Engineer: The target is a C-type lysozyme inhibitor domain-containing protein from Alphaproteobacteria.

Target sequence: MNHRQAAIFAVVLVAGTLAGRSQASAQSTFRNYRCADGTQFIVGFFQYDSRAHLQLDGKAVTLLKRLTVSGSRYSGGGVTLRITKAGLATLKHATRPATACELA

Starting binder: SDEEQEEKNRRLEPYANRLLAPLPPQEADFAKIAVGFMIKQPLEDFIEFADQLLRVVAQQESPEITEQLARALRKITAAKAAQ

Computed backbone of the complex, before any changes:
């Protein structure tokens, strides 16, 4: 049995008993996105912080969470990031057309 | 206590920032923000998030930059574990 199978088993047991804590832990993560226009960026979400922190175009950019009817929307500094429930994203720079992005 | 843990996190952050500073400015700026949030988590969660950070950086950066970050994160992990 390899380490991945052991980790999956342990996660299932923890999730069964600590569903609330698992949900809080899921708020801290890193994602790499690749966009149709060639843009690639990293986004970090951290526990107890509603902002999205990006490494984009050689800069660290912090985006504030905005009201939206579905998914998540973040904006600041002329950048907008929208993420659907399915994990697809749209990135808009201030002066560039919006571009579709996928998890890389 | 919560007060003791906050003081430990406060002491750890400048050390972590010093270890991350030699990275190229782009990587250092982002890593300092990320690690600042990560050190406030329990050690087990810190280790998991450090691994996630390395994976996403490895997808974008040269092996040299990735390895430099990995060395810094291992030292930060050791310092956090010693608290």
């Amino acid at each position: 049995m390899n380490h991945r199978q052991a980790a999956i088993f342990a996660v299932v047991l923890v999730a069964g008993t600590l569903a609330g804590r698992s949900q809080a832990s899921a708020q801290s993560t890193f994602r790499n996105y690749r966009c149709a226009d060639g843009t690639q960026f990293i986004v970090g979400f951290f526990q107890y912080d509603s902002r999205a922190h990006l490494q984009l175009d050689g800069k660290a950019v912090t985006l504030l969470k905005r009201l939206t009817v579905s998914g998540s929307r973040y904006s600041g500094g002329g950048v907008t990031l929208r993420i659907t429930k399915a994990g697809l994203a749209t990135l808009k720079h201030a002066t560039r057309p919006a571009t579709a992005c996928e998890l890389a | 206590s919560d007060e003791e843990q906050e003081e430990k996190n406060r002491r750890l952050e400048p050390y972590a920032n010093r270890l991350l500073a030699p990275l190229p400015p782009q990587e250092a700026d982002f890593a300092k923000i990320a690690v600042g949030f990560m050190i406030k988590q329990p050690l087990e969660d810190f280790i998991e998030f450090a691994d996630q950070l390395l994976r996403v950086v490895a997808q974008q950066e040269s092996p040299e930059i990735t390895e430099q970050l990995a060395r810094a994160l291992r030292k930060i992990t050791a310092a956090k574990a010693a608290q």

Analyst: All structures and outcomes here are computed predictions, and none comes from a binding measurement.

Engineer: Binder F30, in helix 2, sits against the target's F30, I42, H53, L54 and Q55. What does F30->R do?

Analyst: Predicted binding is much weaker, and the binder cannot be placed reliably. Arginine probably suits this site poorly because it brings a charge onto a largely nonpolar patch of the target's strands.

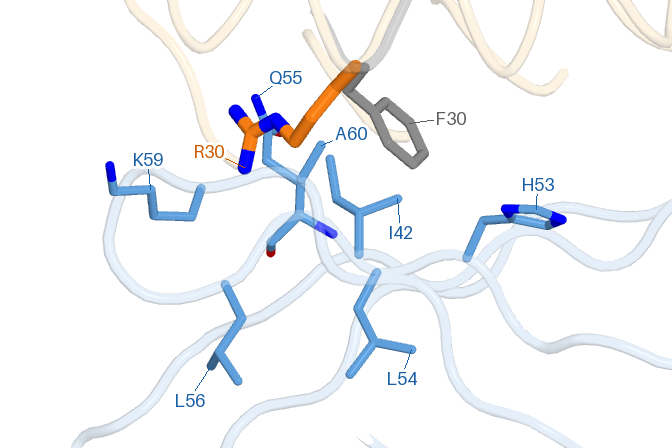
Binder F30->R, overlaid on the parent pose near target I42, H53, L54 and Q55, with the old side chain gray, the new one orange and target residues blue. Dashes in these pictures mark polar contacts in a single prediction; some don't hold up in repeat predictions, and the text doesn't count them.

Engineer: Further along helix 2, F37 contacts target F46, D49 and H53. How about F37->Q?

Analyst: It ranks far worse, with no dependable binding position. A polar amide likely cannot replace a phenyl ring against the target's aromatic side chains.

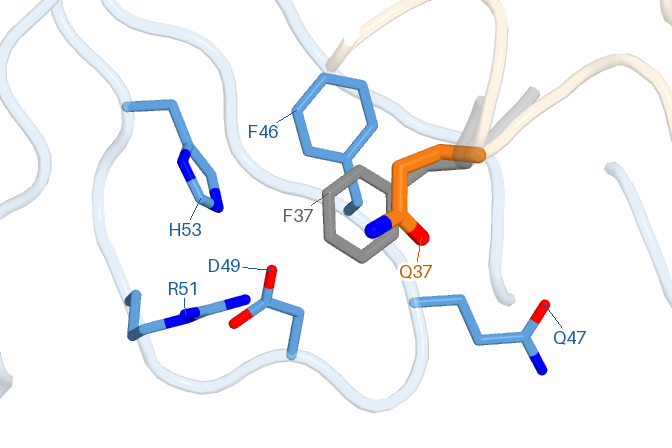
Binder F37->Q beside target F46, D49 and H53.

Engineer: Binder A34 lies between those phenylalanines, touching target F30 and F46. What happens with A34->G?

Analyst: That is expected to hurt greatly, and the arrangement of the complex becomes uncertain. Glycine removes the methyl group that meets those rings and may also loosen helix 2.

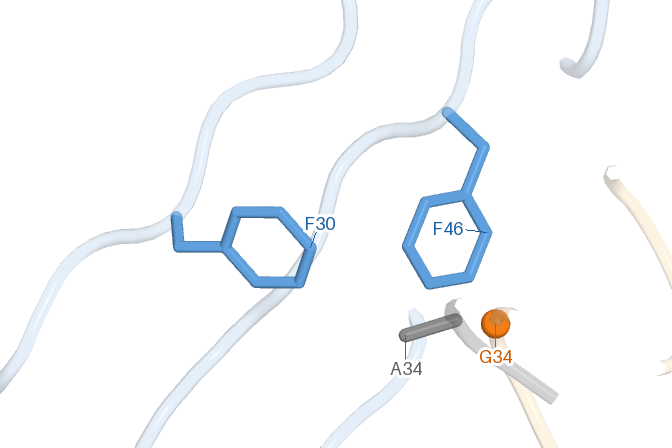
Binder A34->G with target F30 and F46.

Engineer: Back at the binder's contact with target F46, D49 and H53, what about F37->P?

Analyst: The mutant is far inferior by the score and has no trustworthy pose. Proline gives up the aromatic surface and lacks the backbone NH that a helix uses for hydrogen bonding, so packing and helix shape may both suffer.

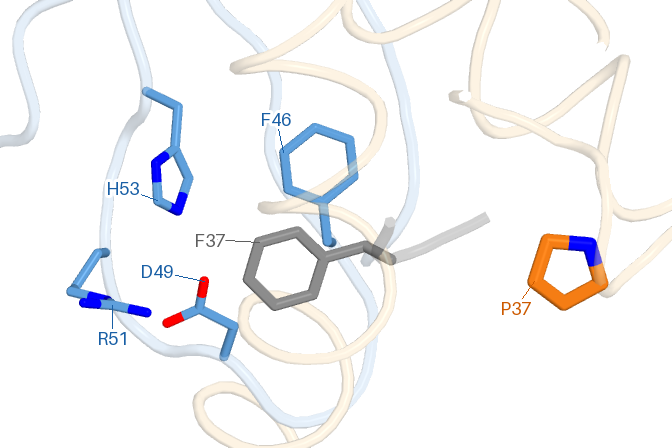
Binder F37->P, overlaid on the parent pose near target F46, D49 and H53.

Engineer: Binder Q26, in helix 2, makes a backbone hydrogen bond with target Q55 and rests against G58. How does Q26->G fare?

Analyst: Predicted binding is much stronger, so this becomes the parent sequence. The glycine only brushes target Q55, G58, K59 and A60. Elsewhere, binder E61 gains a hydrogen bond to target Q55, while binder Q52 loses its bond to target T29. Removing the side chain may let the binder settle more comfortably around target Q55.

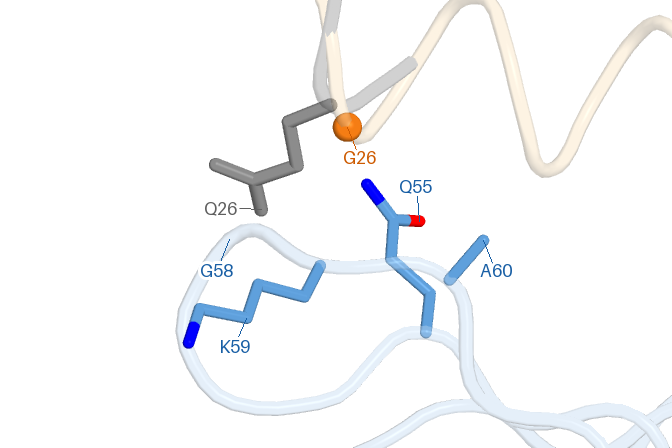
Binder Q26->G beside target Q55, G58, K59 and A60.

Engineer: Binder E67, in helix 4, has no lasting contact with the target. What does reversing its charge with E67->R do?

Analyst: The ranking is essentially unchanged, and the mutation is not kept. Arginine makes no stable contact either, presumably because the position lies away from the interface.

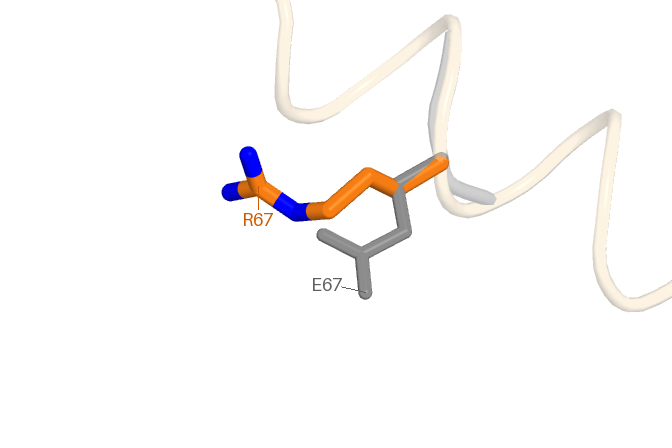
Binder E67->R, with the parent overlaid on the mutant's pose and no target residue close enough to draw.

Engineer: And D29->L? That aspartate in the binder's helix 2 just grazes target A60.

Analyst: It is predicted to weaken binding sharply, leaving no reliable placement. Such a faint contact doesn't explain the loss. The aspartate might support the binder's own structure, but that is conjecture.

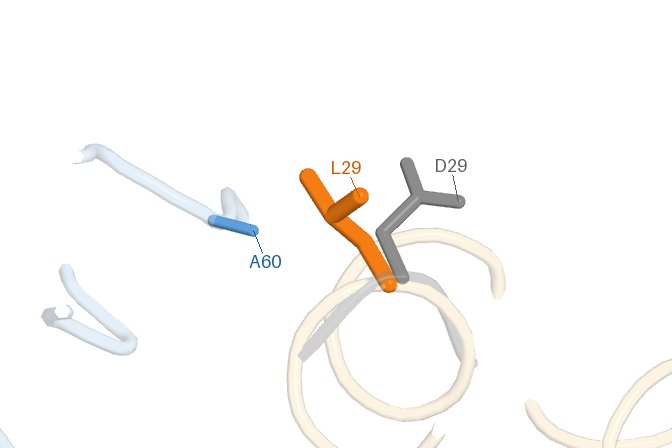
Binder D29->L, overlaid on the parent pose near target A60.

Engineer: What about A34->M, lengthening the binder side chain that faces target F30 and F46?

Analyst: It ranks far worse. Methionine touches those rings and reaches target H53, but the binder shifts. Binder M38 moves from target F30 to F46, and binder V56 loses its packing against target N32. New contacts from binder F49 to target F30 and binder Q52 to target S28 don't compensate. The space seems too tight for methionine.

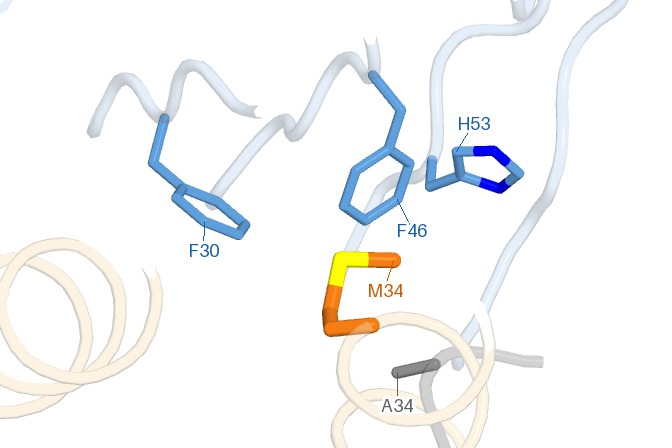
Binder A34->M among target F30, F46 and H53.

Engineer: F37->I keeps a hydrophobic binder residue at the site formed by target F46, D49 and H53. What is the result?

Analyst: Predicted binding is much weaker. Isoleucine retains only target F46, while binder M38 trades target F30 for F46 and binder F49 picks up target F30. Hydrophobicity alone appears insufficient without the ring's reach and flat face.

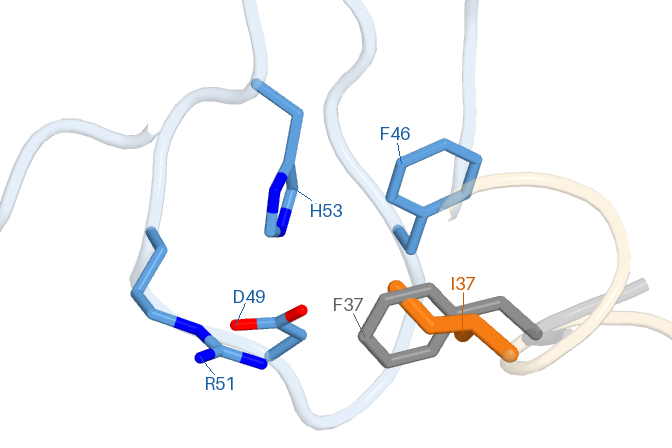
Binder F37->I with target F46, D49, R51 and H53.

Engineer: Binder D45, in helix 3, makes no consistent target contact. How does D45->L compare?

Analyst: It comes out about level with the parent sequence, which stays. Leucine meets target L18, but that nonpolar contact lies outside the main site and seems to add little.

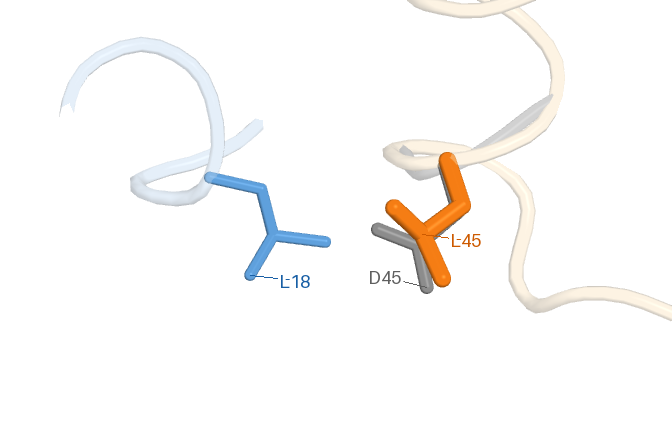
Binder D45->L near target L18, with the parent overlaid on the mutant's pose.

Engineer: What if valine takes the binder's place against target F46, D49 and H53, as F37->V?

Analyst: That mutant is far inferior by the score, and its docking is uncertain. Valine is short and branches next to the backbone, which helices disfavor. As with glutamine, proline and isoleucine, the likely common problem is the missing aromatic ring.

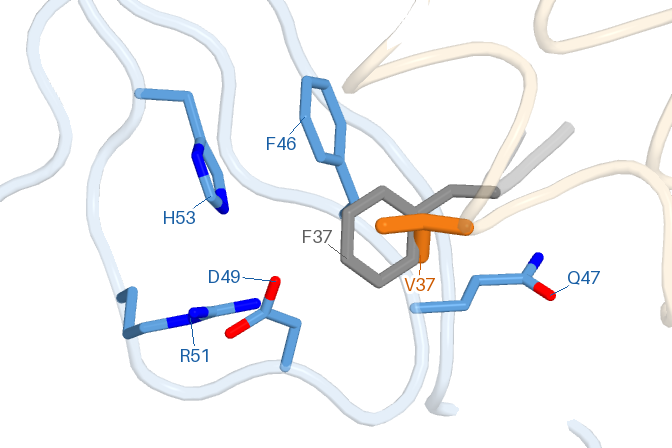
Binder F37->V beside target F46, D49 and H53.

Engineer: With G26 now in the parent sequence, what does A34->G do at the binder's contact with target F30 and F46?

Analyst: It is again expected to hurt badly, with no convincing pose. Taken with the methionine result, this suggests a close size requirement that alanine meets.

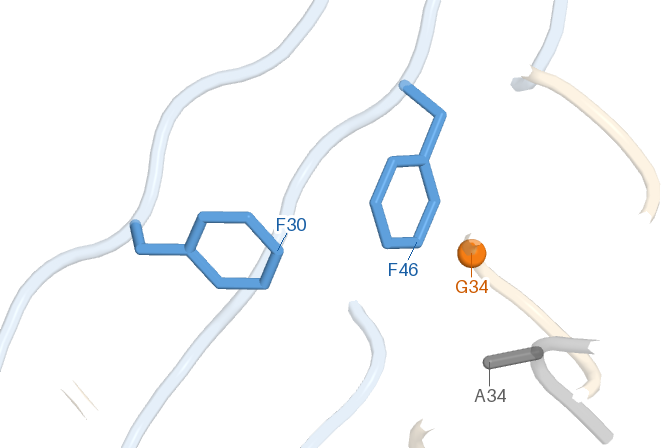
Binder A34->G shown against target F30 and F46.

Engineer: Binder L53, in helix 3, leans on target F30. What about L53->M?

Analyst: It ranks worse, though the drop is more moderate. Methionine still touches target F30, but binder A34 and M38 lose that ring, and binder E61 loses its hydrogen bond to target Q55. Binder M38 gains target Q27 and F46, and binder D45 also reaches Q27. Leucine's branched shape may organize the surrounding packing better than a flexible chain does.

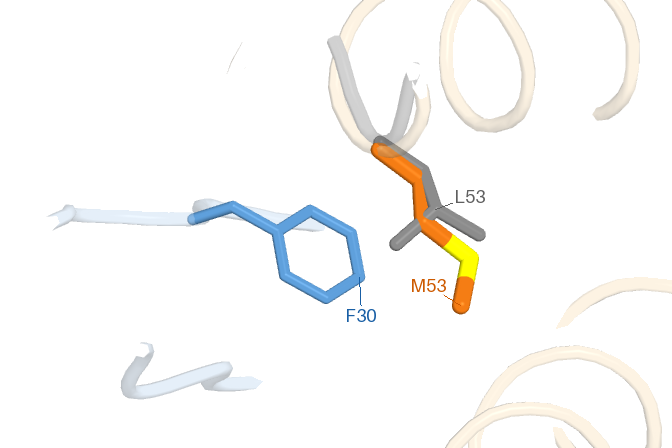
Binder L53->M next to target F30.

Engineer: Binder V56, also in helix 3, contacts target F30, R31, N32 and I42, with a backbone hydrogen bond to N32. What does V56->T do?

Analyst: It is predicted to weaken binding greatly, and no reliable complex emerges. Threonine is nearly the same shape but swaps a methyl for a hydroxyl, so the likely cost is burying a polar group beside target F30 and I42.

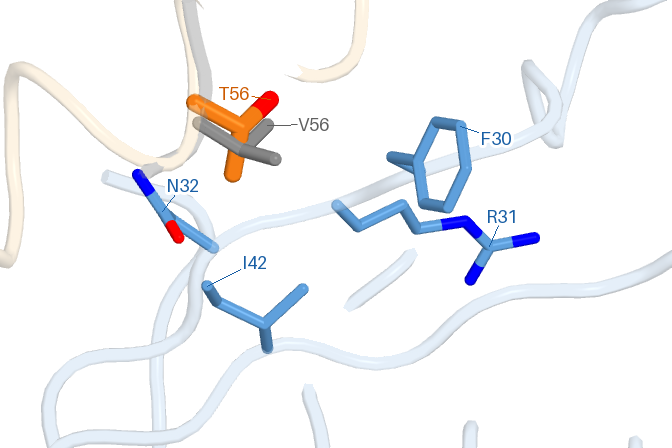
Binder V56->T, overlaid on the parent pose near target F30, R31, N32 and I42.

Engineer: How about D45->Y, where the binder's aspartate has no regular partner on the target?

Analyst: Predicted binding is about the same, so aspartate stays. Tyrosine only skims target Q27. Like the leucine mutant, it suggests a tolerant position at the rim.

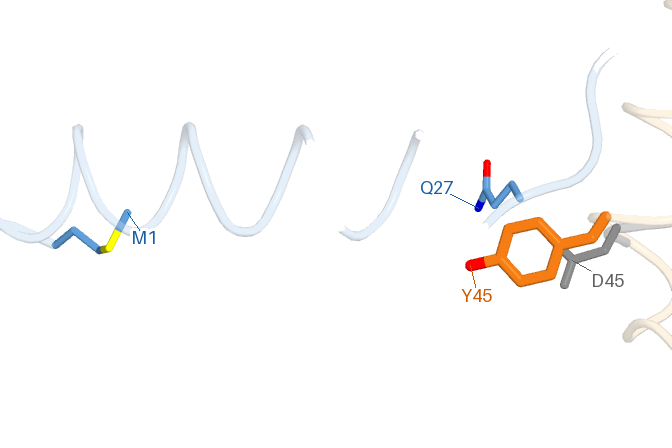
Binder D45->Y with target M1 and Q27.

Engineer: Binder F49, in helix 3, makes only glancing contact with target F30 in the parent sequence. What happens with F49->G?

Analyst: It ranks better and is carried forward. Glycine has just faint contact with target S28 and F30. However, binder M38 gains packing against target S28 and F46, and binder Q41 hydrogen-bonds to the backbone of target Q27, while binder Q60 loses contact with target F41. Removing a bulky, little-used ring may let its neighbors approach the target.

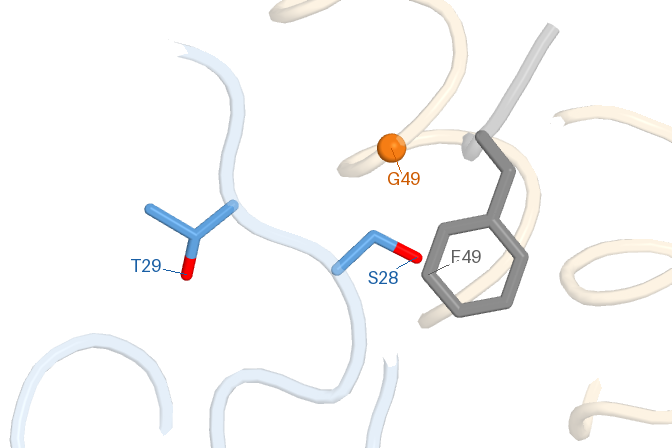
Binder F49->G near target S28 and T29.

Engineer: Which design ranks best overall?

Analyst: The one carrying Q26->G+F49->G. Its predicted binding is much stronger than that of the starting binder, and its interface is modelled with confidence.

Final sequence: SDEEQEEKNRRLEPYANRLLAPLPPGEADFAKIAVGFMIKQPLEDFIEGADQLLRVVAQQESPEITEQLARALRKITAAKAAQ

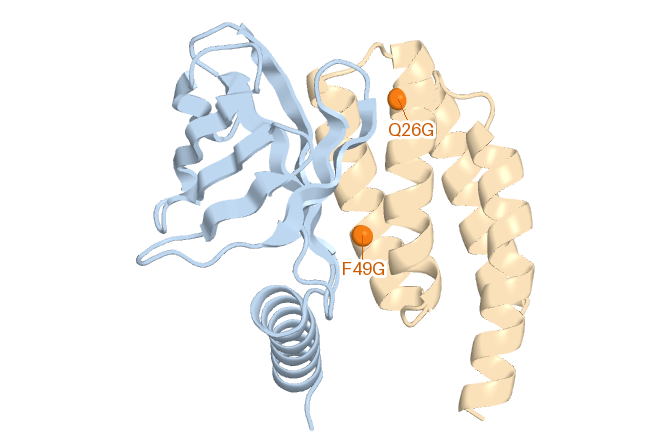
The whole final complex, with the target pale blue, the binder pale orange and the changed positions, Q26->G+F49->G, as orange spheres.

Engineer: So what does this target want from a binder?

Analyst: The predictions favor a closely fitted nonpolar face over target F30, I42, F46 and H53. On the binder's helix 2, that means phenylalanine at 30 and 37, with alanine at 34. On helix 3, it means leucine at 53 and valine at 56. Modelled hydrogen bonds surround this core: binder E27 and E61 reach target Q55, binder Q41 and Q52 reach the target stretch from Q27 to F30, and binder Q59 and Q60 reach target N32 and Q40. Those polar positions are not varied here, so their individual worth is unknown.

At the edges, the predictions favor glycine at binder positions 26 and 49, probably for the room it leaves, and are indifferent to the changes at 45 and 67. They disfavor putting charge or polarity into the binder's core, losing the ring at 37, shrinking or enlarging A34, and placing methionine at 53 or leucine at 29.